Scientist: The target is the ribosomal silencing factor RsfS from Eubacteriales: MSENKYLRTIVKALDDKKGNDIRVIRISEISSMCDYLVIADGSNRNQVQAMCNNVEHAMREAGAEMKNREGYANGGWILLDYYDIIIHVFSEKERSFYDLDNIWRDGELLRLGEY

The starting nanobody, numbered sequentially along its chain, is: EVQLVESGGGLVQAGDSLRLSCTASGRTFGIIAMAWFRQAPGKEREFVSVIIWGSGRTDYADSVRGRFSISADSAKNTVYLQMNSLKPEDTAVYYCAVNSNPRKLGLPPEGNYDHWGQGTQVTVSS

A model of the two together, with the target as the first chain:
Amino acid sequence: MSENKYLRTIVKALDDKKGNDIRVIRISEISSMCDYLVIADGSNRNQVQAMCNNVEHAMREAGAEMKNREGYANGGWILLDYYDIIIHVFSEKERSFYDLDNIWRDGELLRLGEY
Amino acid sequence: EVQLVESGGGLVQAGDSLRLSCTASGRTFGIIAMAWFRQAPGKEREFVSVIIWGSGRTDYADSVRGRFSISADSAKNTVYLQMNSLKPEDTAVYYCAVNSNPRKLGLPPEGNYDHWGQGTQVTVSS
């Protein structure tokens, strides 16, 4: 397996809380800031918080240490920083507003099974 | 690394218009937002306007809404600030800023701007 071992853990944790349109983008060839972005949305801010809580729980069980978390109290856009992997979880409205998927379209969108 | 160069500042009379431009060069992918800020002598820097790079959505400080317009030419990596109906209180150094850091939240207008231009002086005489 040539991709980061935690990607599957993150995606499963987001999906278990019914996260929408979960995307994994490898950006290591176009950015030095991190290797991967994981982008998803929830239908409302409470679901976004629940998705992030589940990621944090699953990652802790897998032995991963979180570097930083931002935006949790608001819940409209939460960032979870796991060093090489940066996770962005939005409410549906805010995902459309910021459109990070389009901003990072030159990265490599990974399909299920590629990680 | 991204570099920002502002231009278009100058001395004008109240009621005049002026157009500022800011060109991003270097590593220009991953830009989330580009914004204008301004700082008058003895005052804190304040938000003026922002454009969200992916969606094209814009926002403005209340003090300039209806008079200023932000736009972008993504082919040139350039953002513009059209300033109409200028007032003496618009006198300031105007700064272009970019949010390009995927490790930080960058919600406008308070966004986390990781690169700034040198500024361009706008002076509006009465």

Colleague: All structures and binding outcomes here are computed predictions, not laboratory measurements.

Scientist: The first round combines the nanobody swaps S55V and R57Y in CDR2 with L105W in CDR3. What happens?

Colleague: Predicted binding is reduced, so the starting design remains the incumbent. Originally, S55 and R57 lie against target F97, with S55 hydrogen-bonding to its backbone, while L105 rests on target E70, W77 and L79. The variant cannot be placed reliably. Losing serine's hydroxyl or adding bulk could matter, but no swap is isolated.

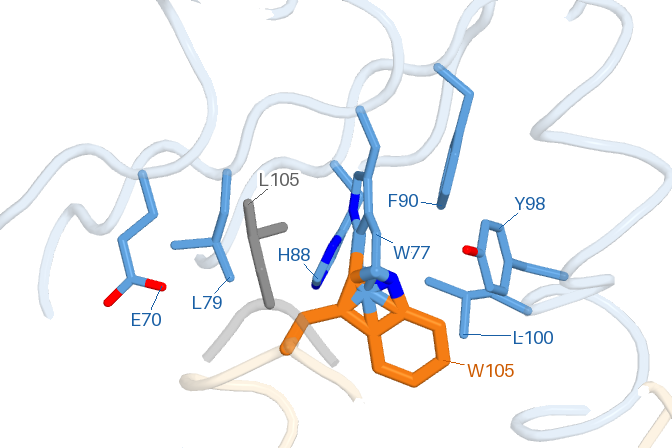
L105W near target E70, W77 and L79, with the old side chain gray, the new one orange and target residues blue. Dashes in these pictures mark polar contacts in a single prediction; the text goes by what most predictions agree on, which may be fewer bonds.

Scientist: What about N101V in CDR3?

Colleague: It leaves predicted binding reduced and is dropped. Asparagine sits against target M33, but with valine the complex has no trustworthy arrangement. Valine's branching next to the backbone may disturb the loop.

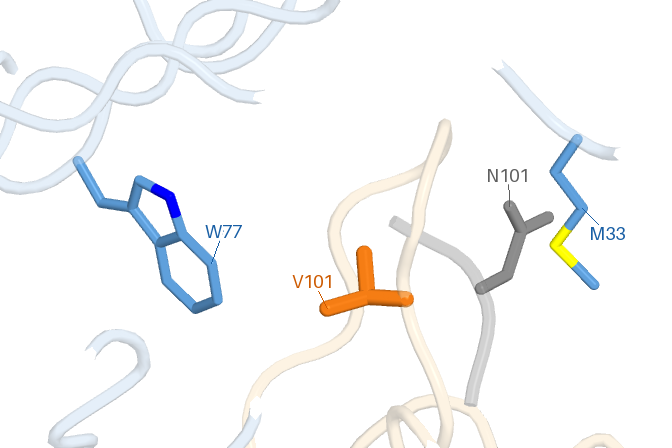
N101V with target M33 and W77.

Scientist: And F29I in CDR1?

Colleague: Predicted binding is improved, making this the incumbent. Phenylalanine lies against target I30; isoleucine keeps that contact and adds target W104. The smaller hydrophobic side chain probably fits better between them.

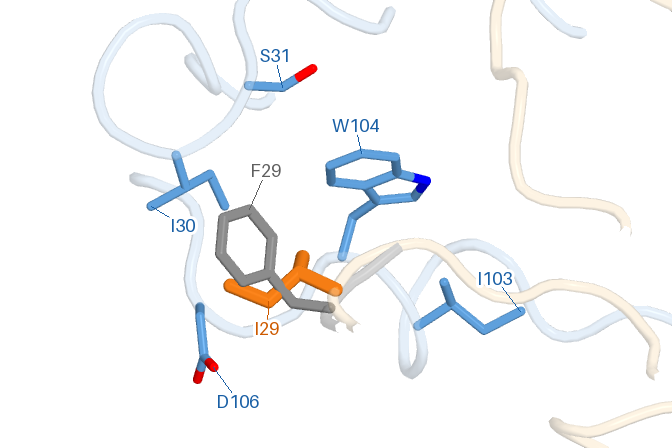
F29I with target I30, I103 and W104.

Scientist: How does G30F in CDR1 fare with N101L and P108I in CDR3?

Colleague: Together they give reduced predicted binding, and the incumbent stays. Where glycine only grazes target I103 and W104, F30 leans on W104, and the nanobody's I29 loses that contact. L101 keeps target M33, while I108 gives up proline's faint touch on target Y98. The nanobody's L107 also leaves target W77 and Y98. These losses may outweigh the new contact.

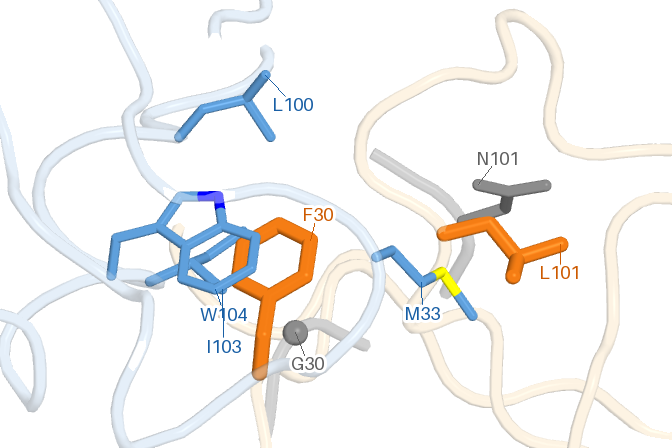
G30F and N101L with target M33, I103 and W104.

Scientist: What does K104M in CDR3 do?

Colleague: Predicted binding is essentially unchanged, so lysine stays. Its salt bridge to target E70 gives way to methionine's glancing contact with target E70 and L79. That charge pair apparently contributes little.

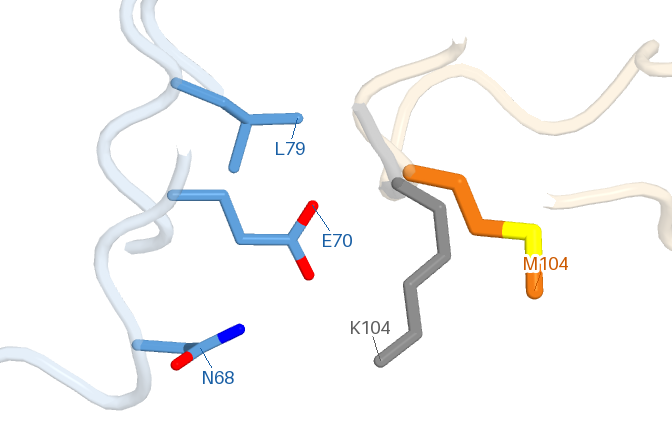
K104M with target N68, E70 and L79.

Scientist: And G54V in CDR2?

Colleague: Predicted binding is sharply reduced, and the swap is discarded. Glycine skims target Y98 and D99, whereas the valine variant has no dependable placement. There may be no room for a side chain, or the loop may need glycine's backbone freedom.

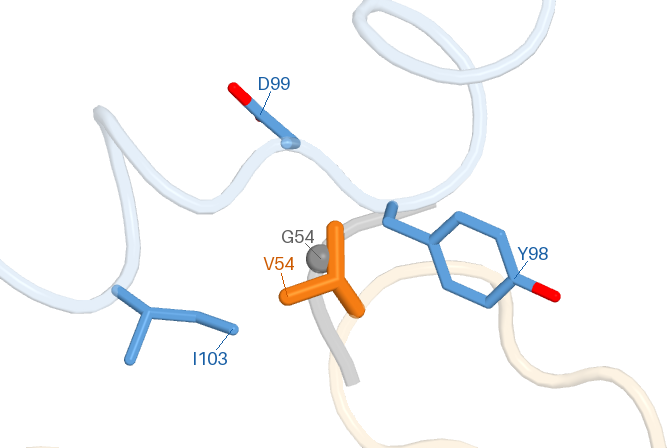
G54V with target Y98, D99 and I103.

Scientist: Suppose R27F and G30Y in CDR1 join S100Q in CDR3?

Colleague: The incumbent holds, as predicted binding is reduced. Y30 reaches target I30, W104 and D106, hydrogen-bonding to the last. However, F27 loses arginine's packing and backbone hydrogen bond at target I30, and Q100 loses serine's light touch on target M33. The nanobody's I29 also leaves target W104, and its S55 stops packing against target F97. Tyrosine's gains seem insufficient to cover all that.

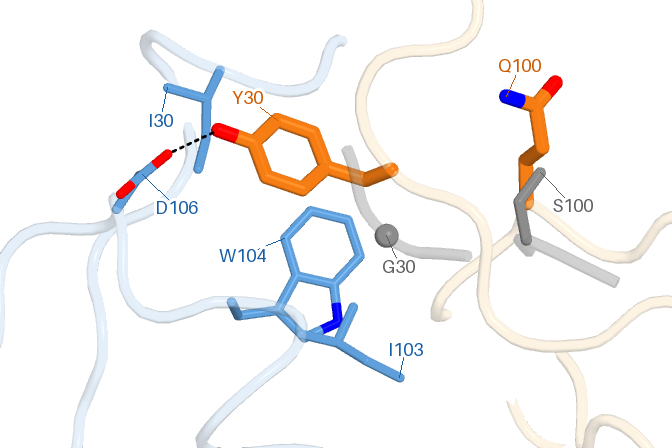
G30Y and S100Q with target I30, I103, W104 and D106.

Scientist: What comes of R57E in CDR2?

Colleague: This brings improved predicted binding and becomes the incumbent. Both arginine and glutamate lie against target F97, presumably through the hydrocarbon parts of their side chains. The contacts do not explain why reversing the charge helps.

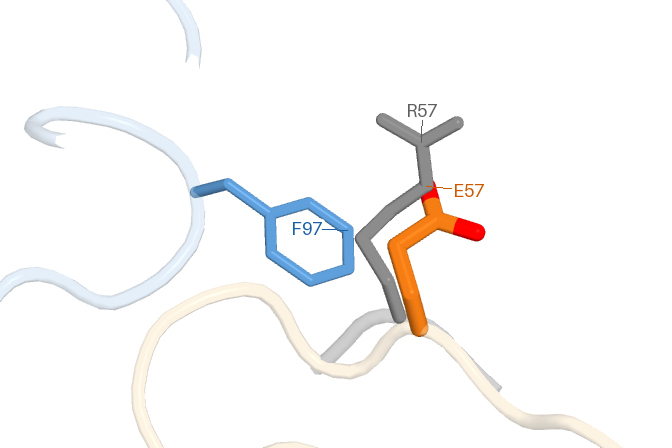
R57E with target F97.

Scientist: And S100N in CDR3?

Colleague: Predicted binding is improved, and the swap is carried forward. Serine brushes target M33 and W104, asparagine only M33, and the nanobody's I32 loses contact with target L100. No added contact accounts for the gain; an effect on loop shape is one possibility.

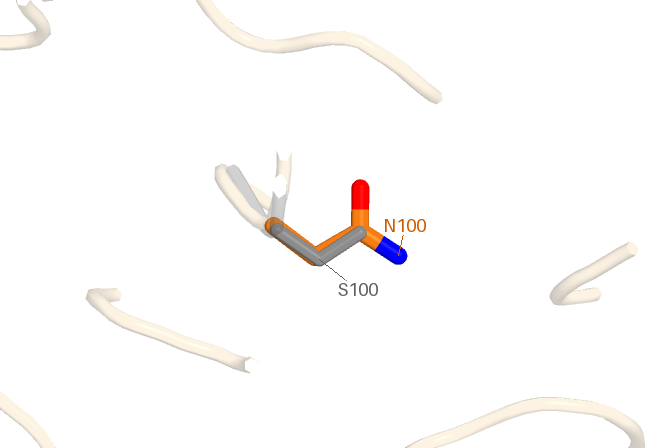
S100N, with no target residue close enough to be drawn.

Scientist: Next door, what about N101D?

Colleague: That leaves predicted binding about unchanged, so the incumbent stands. Aspartate rests on target M33 just as asparagine does. Their similar shapes suggest that this spot cares more about geometry than charge.

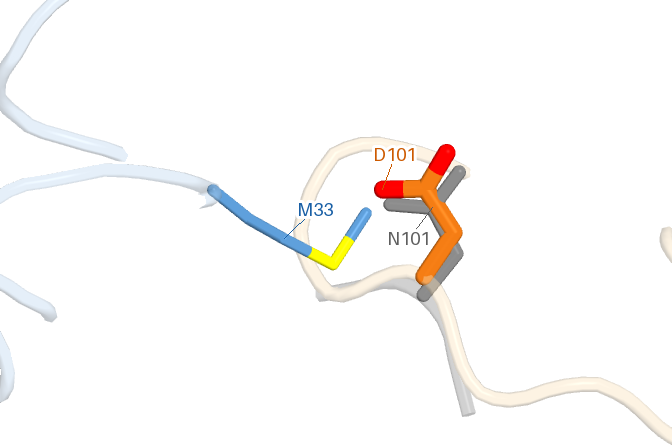
N101D with target M33.

Scientist: How does K104M do on the present incumbent?

Colleague: Again predicted binding is effectively unchanged, and lysine stays. Here lysine itself only skirts target E70 and L79, as does methionine. The nanobody's I32 gains contact with target W77, without evident benefit.

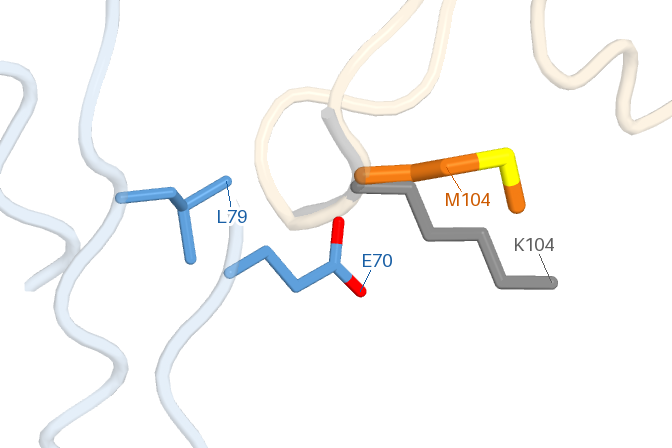
K104M with target E70 and L79.

Scientist: What if N101D comes with L107P and P108D, all in CDR3?

Colleague: Predicted binding is improved, and all three enter the incumbent. Position 107 trades leucine's packing on target W77 for a hydrogen bond from the proline's backbone to target Y98. D108 gives up the old proline's contact with Y98, and D101 now only brushes target M33. Moving the proline may reshape the loop favorably. Since N101D alone is neutral, the other swaps probably matter, but neither can be credited individually.

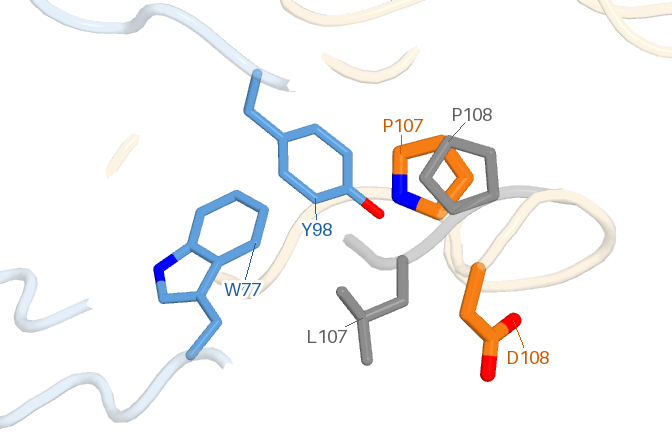
L107P and P108D with target W77 and Y98.

Scientist: What does G30D do in CDR1?

Colleague: Predicted binding is greatly reduced, so glycine stays. Aspartate presses on target W104, which glycine merely grazes, and the nanobody's I29 loses its hold there. Phenylalanine and tyrosine at position 30 accompany the same loss, suggesting that side chains here displace I29 whatever their chemistry.

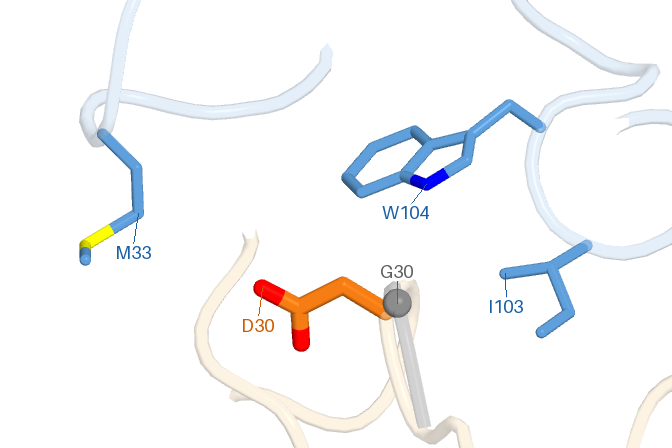
G30D with target M33, I103 and W104.

Scientist: And I52N and E57D in CDR2, together with R103G in CDR3?

Colleague: The set is rejected, with predicted binding heavily reduced. In the incumbent, I52 covers target F97 and Y98, and E57 meets F97. R103 forms a salt bridge with target D81, hydrogen-bonds to the backbones of target M33 and Y83, and lies against Y83 and I86, despite the like charge of target K67 nearby. The variant has no credible bound position. Glycine cannot supply arginine's network, but the more polar 52 and shorter 57 could also contribute.

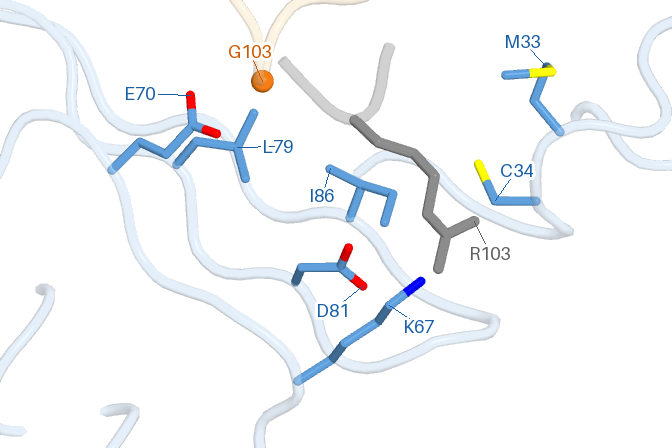
R103G laid onto the incumbent's pose, with target M33, K67, D81 and I86.

Scientist: How about L105F in CDR3?

Colleague: Here predicted binding is strongly reduced, and leucine stays. Phenylalanine keeps the backbone hydrogen bond to target E70 and the packing on E70 and W77, and adds target G71. Elsewhere, though, the nanobody's I29 leaves target W104 and its R103 stops packing on target Y83. The ring may shift the whole binder, which would also fit the earlier result with tryptophan.

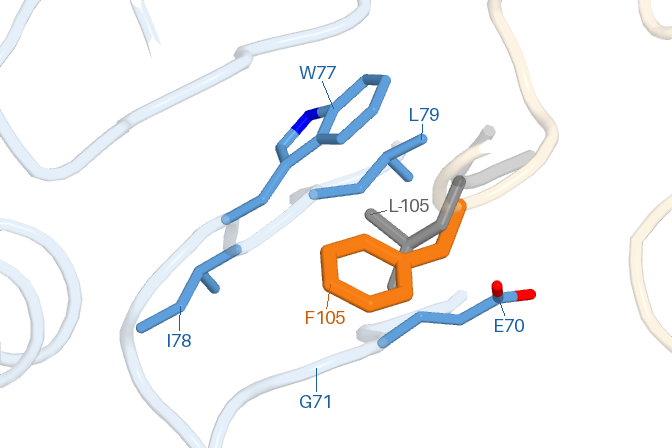
L105F with target E70, G71 and W77.

Scientist: Which design comes out best overall?

Colleague: The incumbent carrying F29I, R57E, S100N, N101D, L107P and P108D. Its predicted binding is greatly improved over the start, and its interface is modelled with confidence.

Its sequence is: EVQLVESGGGLVQAGDSLRLSCTASGRTIGIIAMAWFRQAPGKEREFVSVIIWGSGETDYADSVRGRFSISADSAKNTVYLQMNSLKPEDTAVYYCAVNNDPRKLGPDPEGNYDHWGQGTQVTVSS

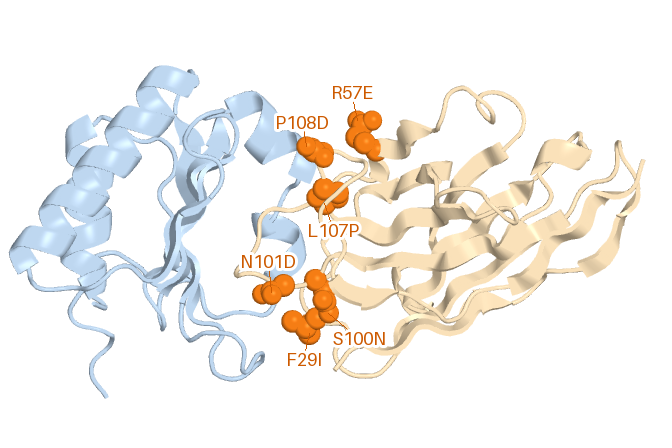
The final complex, with the target pale blue, the nanobody pale orange and side chains that differ from the start as orange spheres.

Scientist: So what does this target want from a binder?

Colleague: The predictions favor a CDR3 that keeps proline at 102, against target M33 and W104 with a backbone hydrogen bond to target H88, and arginine at 103, paired with target D81. Neither is tested alone, so that advice rests mainly on their contacts. Leucine suits 105 beside target E70 and W77, and the combination including P107 offers a backbone hydrogen bond to target Y98.

In CDR2, they favor hydrophobic I52 on target F97 and Y98, with S55 hydrogen-bonding to F97's backbone and E57 alongside. In CDR1, they favor a compact aliphatic residue at 29 against target W104, while R27 ends up on target M33. Asparagine is preferred at the nanobody's position 100, its 101 accepts asparagine or aspartate, and its 104 tolerates losing the charge.

They disfavor replacing the nanobody's glycines at 30 and 54, putting valine at 101, or putting an aromatic ring at 105. A new local contact tends not to help predicted binding when established ones elsewhere are lost.